# Mutating an antibody against a DUF2384 protein

The target is a DUF2384 domain-containing protein from a Gammaproteobacteria bacterium.

Target sequence: MSANLMQVLGGRQVFGARAHRVDLLAEIERGLPIKAYERVAHTLALSPDEEDRLLQVSLRTRARWKRRSRLDPAVSDRVARLARILALAEEVLEDRSHAVGWLREPSESLGGRRPLEVLATDAGAEKVSNLLYQMEYGLYA

Starting antibody Fv: VH: EVKLVESGGGLVKPGGSLKLSCTASGINFSLFRMSWVRQIPEKRLEWVASIKSSGEAYYPDSVKGRFTISRDNVRNILYLQMSSLRSEDTALYYCARGRSLRYWGQGTLVTVSS VL: DIVMTQAAFSNPVTLGTSASISCRSTKSLVTSDGTQYFYWYLQKPGQSPQLLIYQVSNRFSGVPDRFSSSGSGTDFTLRISRVEAEDVGVYYCAQRLDDSITFGGGTKLEIK

Backbone model:
Amino acid sequence: MSANLMQVLGGRQVFGARAHRVDLLAEIERGLPIKAYERVAHTLALSPDEEDRLLQVSLRTRARWKRRSRLDPAVSDRVARLARILALAEEVLEDRSHAVGWLREPSESLGGRRPLEVLATDAGAEKVSNLLYQMEYGLYA
Amino acid sequence: EVKLVESGGGLVKPGGSLKLSCTASGINFSLFRMSWVRQIPEKRLEWVASIKSSGEAYYPDSVKGRFTISRDNVRNILYLQMSSLRSEDTALYYCARGRSLRYWGQGTLVTVSS
Amino acid sequence: DIVMTQAAFSNPVTLGTSASISCRSTKSLVTSDGTQYFYWYLQKPGQSPQLLIYQVSNRFSGVPDRFSSSGSGTDFTLRISRVEAEDVGVYYCAQRLDDSITFGGGTKLEIK
Repeated sequence: MSANLMQVLGGRQVFGARAHRVDLLAEIERGLPIKAYERVAHTLALSPDEEDRLLQVSLRTRARWKRRSRLDPAVSDRVARLARILALAEEVLEDRSHAVGWLREPSESLGGRRPLEVLATDAGAEKVSNLLYQMEYGLYA
Repeated sequence: EVKLVESGGGLVKPGGSLKLSCTASGINFSLFRMSWVRQIPEKRLEWVASIKSSGEAYYPDSVKGRFTISRDNVRNILYLQMSSLRSEDTALYYCARGRSLRYWGQGTLVTVSS
Repeated sequence: DIVMTQAAFSNPVTLGTSASISCRSTKSLVTSDGTQYFYWYLQKPGQSPQLLIYQVSNRFSGVPDRFSSSGSGTDFTLRISRVEAEDVGVYYCAQRLDDSITFGGGTKLEIK
């Protein structure tokens, strides 16, 4: 697992001493800690509408979490998707604030949509990942 | 398209100072790491400074304390302030953009000589 | 500091044949996620360096597929199949494991 990806998910403060040994596949299957969700949502400054659209987290879903310490596996997968893209943006742009800003700025390559807007699907995340790679290594083909 | 143009090179005496500039065209200057790389004619390339979009700067020991890299993200200009210059600093100085050094300018010549 | 070592000259090659250029680092360039920040650059006569290969084996946009690169850890090789006259120049390897950058001494490709 990428060290930056683990840091985006909260690192040692969320996973404790085992952070360097985390098997992300197993964690998603079991459910990521709710603290990991909170870290990602806070870092991206997600509004309630964005949490619903990108993560499919309604008020009813959040009410269920108050009695649990872990996310549902489906929500965990969506949180992991956002975390991977944020980690990649931080790597390419070498600054968290610039990465978040970039994710929120309209992109001509995405037909005027913000990169954050398309992260509700794996297809959108792939497009954003390819765009970040293009910015670092060449013209988008 | 990205184009990098260096300027400010010239002849300077040992112990002197010189400030190089690199004017960048193209989008997203403020988002990318910028670097200075120098080359003695027919000799190897030597990295001399990098600066992240955040303003955090890095130097090899050979120039640390003598060179300062800075950037103006509004005007899209990269700078290299050189001081305490030595004959060993004589080189063609390139401006380069990106973590991969994808874009390079044509260089500006600095000659340190008595 | 990481030192990158290249031979100063390749074996002279006939147009249309293959060439191979080696680079060795004093320290493994493998990061914790398996990525290796290792690069090849070409400097043609009278020109600035240009990026050919990034992260060991990926061709930069517009680089012909007759260029390939492989290696891991400390040993890396650039291969050029069907060498053309425009391939003449000096090939530099470079590493960027951390925030520092180190170049090899360059290998001059000659056609004969």

The site spans helix and loop residues around Glu91 to Trp102 and Tyr133 to Ala141. Binder residues are marked VH or VL and numbered sequentially along each chain; unmarked residues are the target's. All structures and outcomes here are computed, not measured.

## VH Arg102Gln/VL Ser61His

Problem: Would these mutations make the binder better?

Solution: Probably, yes, by a large margin, and both are kept. The starting design has no reliable pose. Now VH Gln102 (CDR-H3) hydrogen-bonds to the Glu136 backbone and rests against Tyr137, while VL His61 (CDR-L2) grazes Tyr137 and Leu139. Shorter, neutral glutamine may fit where arginine cannot.

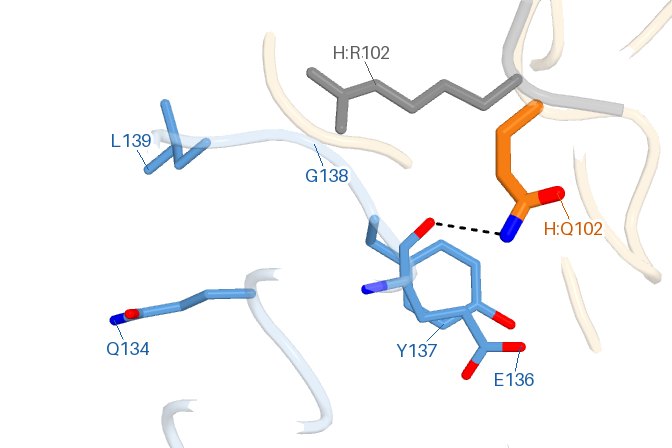
VH Arg102Gln near target Glu136 and Tyr137, with the old side chain gray, the new orange and the target blue. Here and below, any dashes link polar atoms that lie close in one sampled model; some don't hold up in repeat predictions, and the text doesn't count them.

## VH Arg97Lys

Problem: Is this mutant worth pursuing for binding?

Solution: Not for binding, which is predicted to be unchanged. In CDR-H3, lysine preserves arginine's hydrogen bond to the Met135 backbone and also reaches that of Glu136. Either positive donor seems adequate.

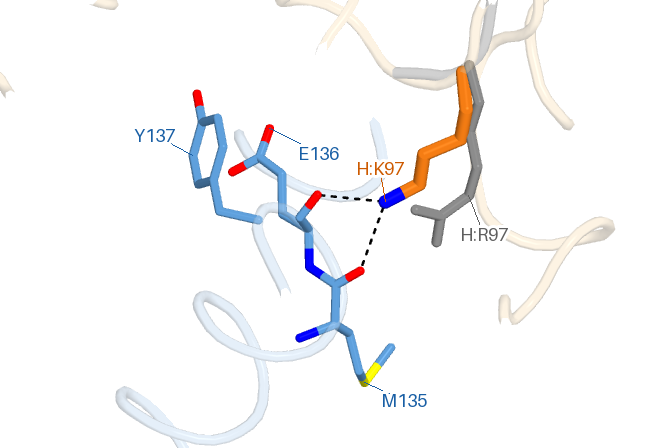
VH Arg97Lys near target Met135 and Glu136.

## VH Arg33Tyr/VH Arg99Lys

Problem: True or false: this mutant binds less well than the best design so far.

Solution: True; predicted binding is far worse, with no dependable pose. VH Arg33 (CDR-H1) had formed a salt bridge with Glu94, and VH Arg99 (CDR-H3) with Glu91 and Glu136. Tyrosine lacks the charge and lysine lacks arginine's broad bonding group, so either could be responsible.

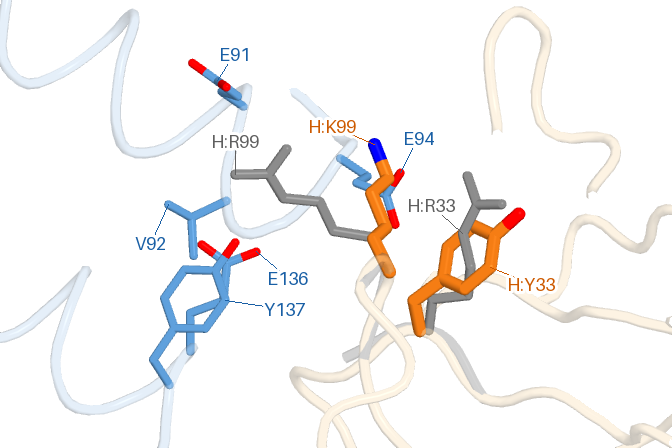
VH Arg33Tyr/VH Arg99Lys, overlaid on the earlier pose, near target Glu91, Glu94 and Glu136.

## VH Tyr103Trp/VL Ser32Gly

Problem: Is binding diminished in this mutant?

Solution: No, it is predicted to hold level. VH Tyr103 (CDR-H3) hydrogen-bonds to the backbone of Tyr137 and Gly138; tryptophan instead lies against Glu136 through Gly138, perhaps compensating with its larger ring. VL position 32 (CDR-L1) makes no lasting contact either way.

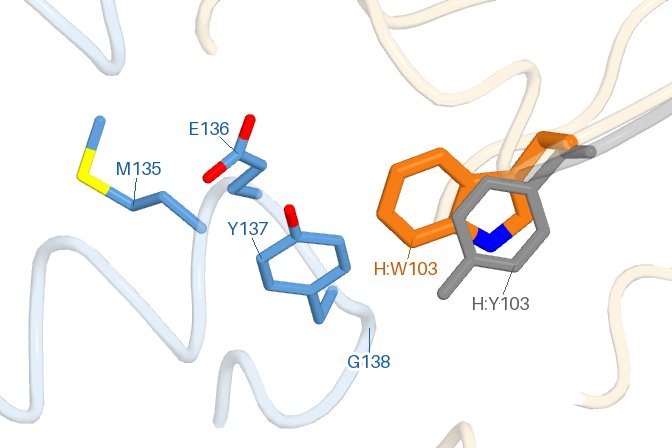
VH Tyr103Trp near target Glu136, Tyr137 and Gly138.

## VH Asn28His/VH Ser100Tyr

Problem: Is it correct to say that this mutant outperforms the best design so far?

Solution: Incorrect; it is predicted to underperform. VH position 28 (CDR-H1) touches Met135 either way. VH Ser100 (CDR-H3) had hydrogen-bonded to Tyr137, whereas tyrosine only brushes Glu136, and VH Gln102 loses its packing with Tyr137. The ring may be too bulky here.

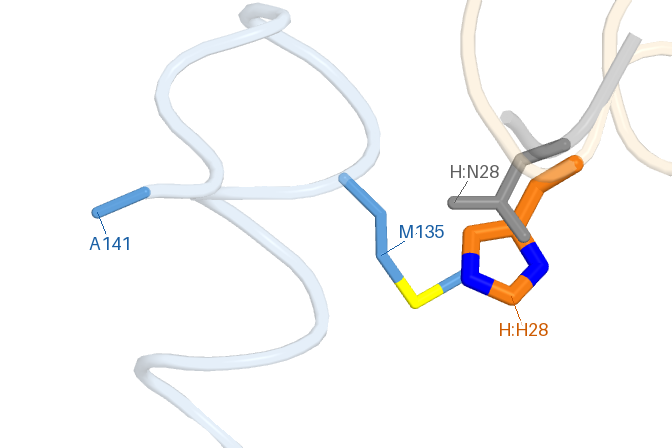
VH Asn28His near target Met135 and Ala141.

## VH Phe32Ile/VH Lys52Arg

Problem: Do these mutations disrupt association with the target?

Solution: Yes, modelled association is weaker. VH Phe32 (CDR-H1) covers Val92, Met135 and Glu136, but isoleucine reaches only Met135. VH Arg52 (CDR-H2) adds a salt bridge and backbone hydrogen bond to lysine's packing with Glu94. Lost aromatic coverage may outweigh that gain.

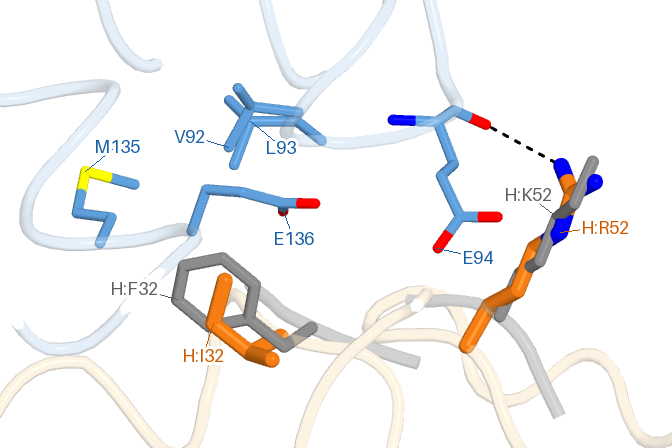
VH Phe32Ile/VH Lys52Arg near target Val92, Glu94 and Met135.

## VH Lys52Glu

Problem: Would this mutation make the binder better?

Solution: Probably not; it looks far worse, and the model finds no trustworthy pose. VH Lys52 lies against Glu94, so reversing its charge probably creates repulsion.

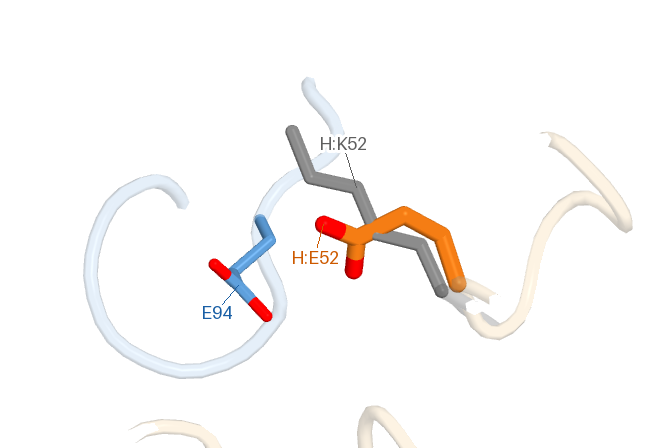
VH Lys52Glu, overlaid on the earlier pose, near target Glu94.

## VH Tyr103His

Problem: Is this mutant worth pursuing for binding?

Solution: No, it is predicted to bind worse. Histidine loses tyrosine's backbone hydrogen bonds and merely skims Tyr140, while VH Phe32 slips off Val92 and Glu136. Since tryptophan was tolerated, ring size may matter.

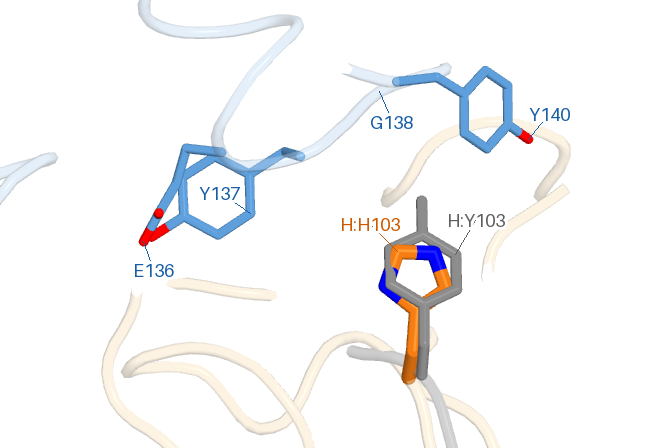
VH Tyr103His near target Tyr137, Gly138 and Tyr140.

## VH Tyr58Phe/VL His61Ser

Problem: True or false: this mutant binds less well than the best design so far.

Solution: False; it is expected to bind about as well. VH position 58 (CDR-H2) has no stable contact either way. The restored VL Ser61 sits against Gly138, replacing histidine's faint contacts with Tyr137 and Leu139. This suggests VH Gln102 supplied most of the first gain.

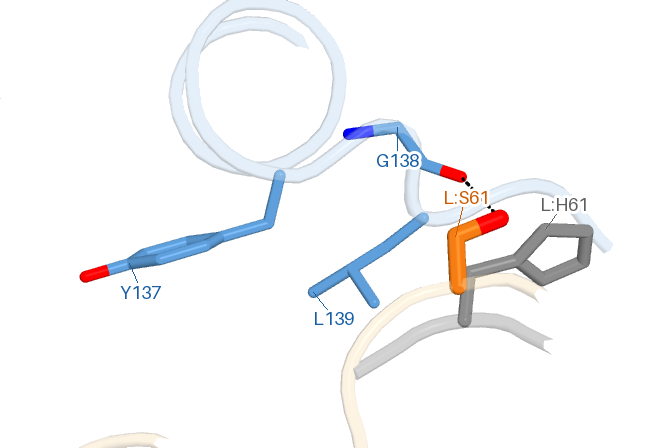
VL His61Ser near target Tyr137, Gly138 and Leu139.

## VH Ser100Asn/VH Tyr103Asn

Problem: Is binding diminished in this mutant?

Solution: Yes, in the prediction. VH Asn100 hydrogen-bonds to Glu136 instead of Tyr137. VH Asn103 gives up tyrosine's backbone bonds and holds no steady contact, consistent with a preference for a large ring there.

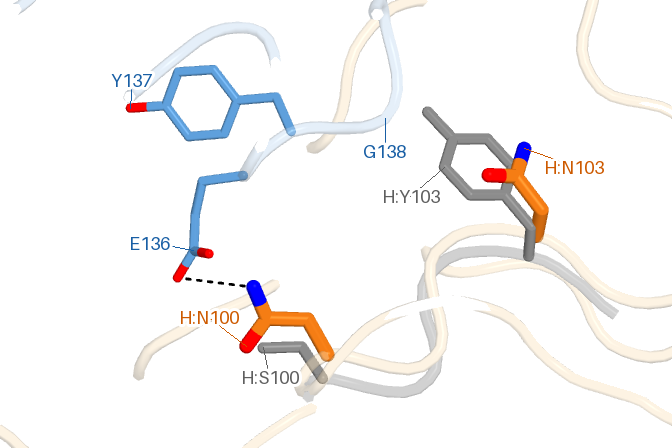
VH Ser100Asn/VH Tyr103Asn near target Glu136, Tyr137 and Gly138.

## VH Leu31Phe/VL Tyr54Leu

Problem: Does this mutant outperform the best design so far?

Solution: No; its computed binding is worse. In CDR-H1, VH Phe31 meets Trp102 whereas leucine met Leu93. VL position 54 (framework) still touches Tyr137. Despite new CDR-L2 contacts, VH Arg97 loses its Met135 bond and VH Phe32 loses some packing, so either size change may unsettle the fit.

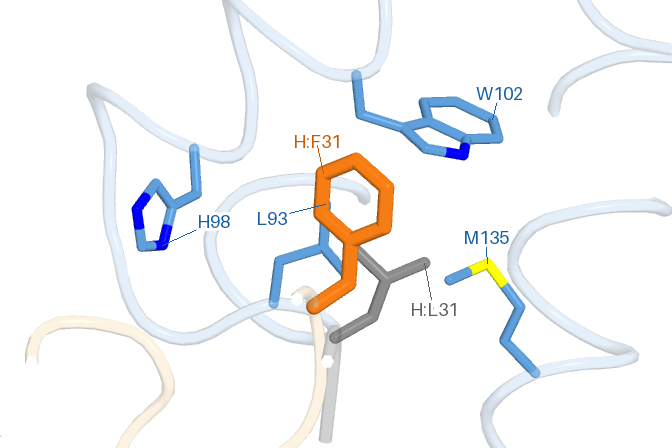
VH Leu31Phe near target Leu93 and Trp102.

## VH Ser54Thr

Problem: Does this mutation disrupt association with the target?

Solution: No, association is predicted to improve, and the mutation is kept. In CDR-H2, serine only grazes Asp95 and His98, whereas threonine settles against Asp95. Its extra methyl group probably fills a small gap.

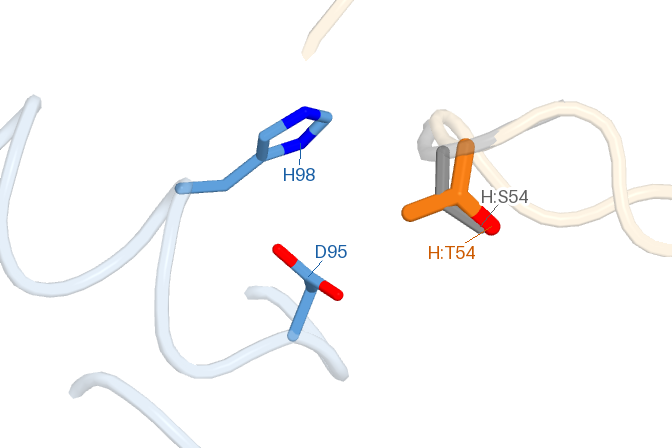
VH Ser54Thr near target Asp95 and His98.

## VH Asn28Gln/VH Ala57Thr

Problem: Would these mutations make the binder better?

Solution: Probably not; the mutant looks worse. VH Gln28 trades asparagine's slight touch on Met135 for packing and a hydrogen bond with Tyr140. VH position 57 (CDR-H2) has no persistent contact either way. These contacts do not explain the decline.

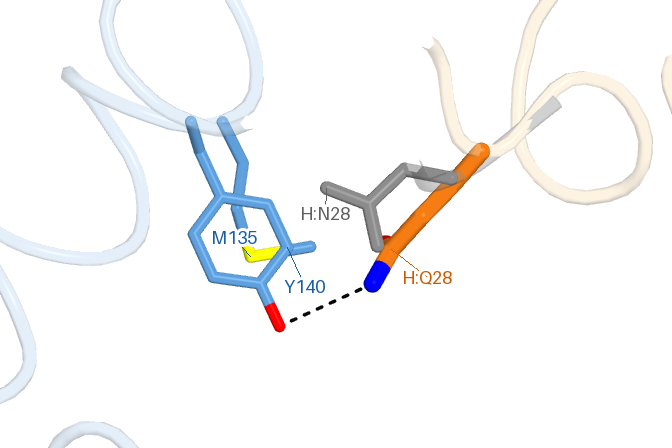
VH Asn28Gln near target Met135 and Tyr140.

## VH Ala57Thr/VL Phe60Val

Problem: Is this mutant worth pursuing for binding?

Solution: Yes, it is predicted to bind better, and both mutations are kept. In CDR-L2, VL Phe60 touched only Tyr137; valine also meets Leu139 and Tyr140. The pose shifts, bringing VH Leu31 against His98 and switching VH Ser100's hydrogen bond to Glu136. The smaller valine may permit this reseating, though VH Thr57, still without steady contact, could contribute.

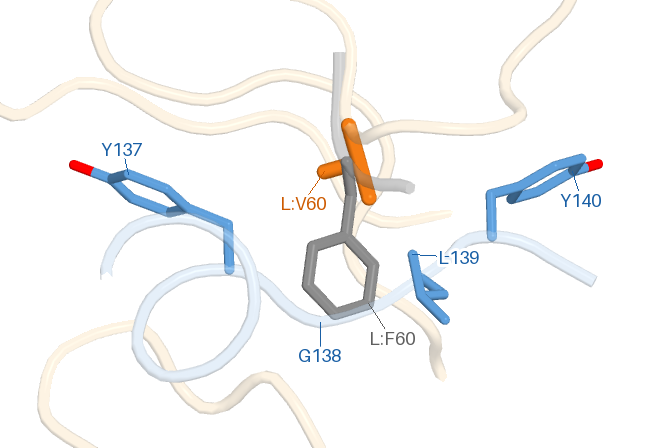
VL Phe60Val near target Tyr137, Leu139 and Tyr140, with the old binder overlaid on the new pose.

## VH Asn28Gln/VL Ile101Ala

Problem: True or false: this mutant binds less well than the best design so far.

Solution: False; predicted binding is about the same. VH Asn28 now has no regular contact, and glutamine only brushes Trp102 and Met135. VL position 101 (CDR-L3) engages the target in neither form. Both positions seem peripheral in this pose.

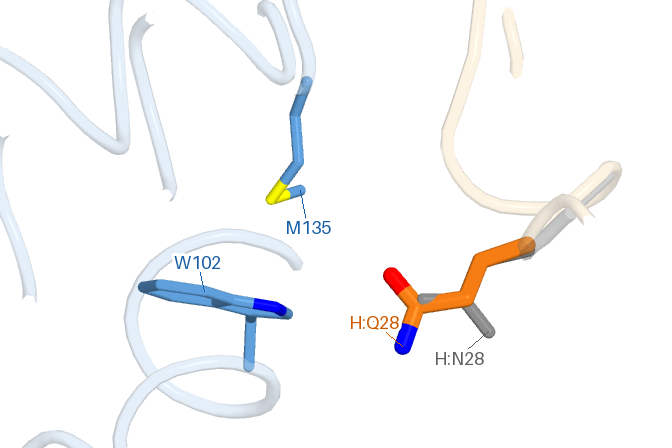
VH Asn28Gln near target Trp102 and Met135.

## VH Ser30Asn/VL Tyr54Leu

Problem: Is binding diminished in this mutant?

Solution: Yes, greatly, according to the model. VH position 30 (CDR-H1) skims His98 either way. VL Leu54 still touches Tyr137, but VH Ser100, VL Leu51 and VL Gln55 lose their contacts with it. Both mutants carrying this leucine fare worse, suggesting that VL Tyr54's ring helps seat Tyr137, although the mutation is never tested alone.

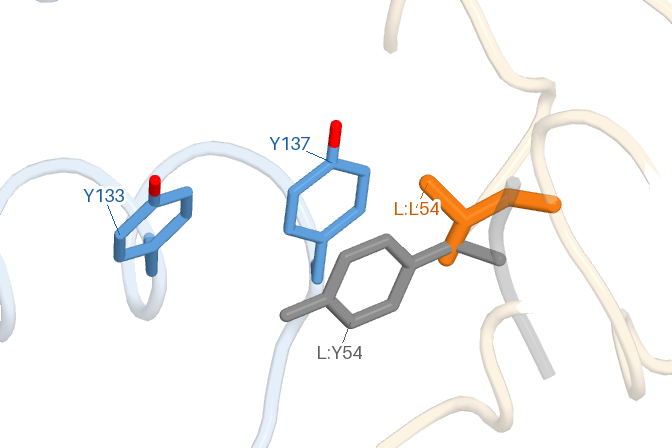
VL Tyr54Leu near target Tyr133 and Tyr137.

## The resulting design

The best design overall carries VH Ser54Thr/VH Ala57Thr/VH Arg102Gln and VL Phe60Val/VL Ser61His. It has a confidently modelled interface and is predicted to bind far better than the start.

Final sequence: VH: EVKLVESGGGLVKPGGSLKLSCTASGINFSLFRMSWVRQIPEKRLEWVASIKSTGETYYPDSVKGRFTISRDNVRNILYLQMSSLRSEDTALYYCARGRSLQYWGQGTLVTVSS VL: DIVMTQAAFSNPVTLGTSASISCRSTKSLVTSDGTQYFYWYLQKPGQSPQLLIYQVSNRVHGVPDRFSSSGSGTDFTLRISRVEAEDVGVYYCAQRLDDSITFGGGTKLEIK

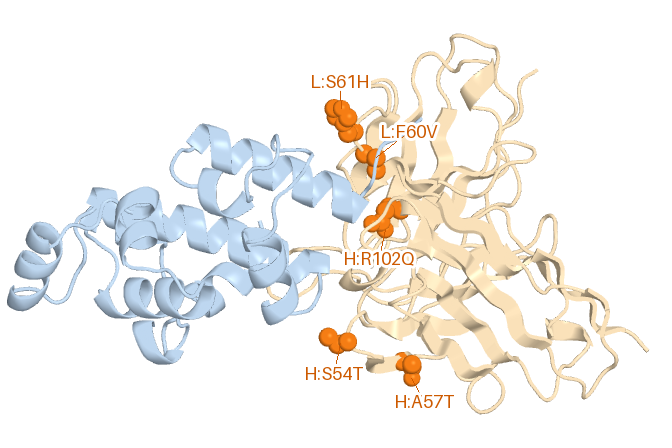
The whole complex, with the target pale blue, the binder pale orange and mutated side chains as orange spheres.

## What this target wants

The predictions favor positive charge facing Glu91, Glu94 and Glu136, supplied by VH Arg33 and VH Arg99, with VH Lys52 nearby. The backbone of Met135 and Glu136 suits hydrogen-bond donors: arginine or lysine at VH 97 and neutral glutamine at VH 102.

They also favor well-sized packing groups: VH Leu31 and VH Phe32 around Leu93, VH Thr54 against Asp95, and tyrosine or tryptophan at VH 103 beside Gly138. Small VH Ser100, aromatic VL Tyr54 and compact VL Val60 surround Tyr137.

They argue against negative charge at VH 52 and a smaller side chain at VH 103. Less certainly, because the mutations came in pairs, they disfavor replacing VH Arg33 or VH Arg99, adding bulk at VH 31 or VH 100, and removing the ring at VH 32 or VL 54.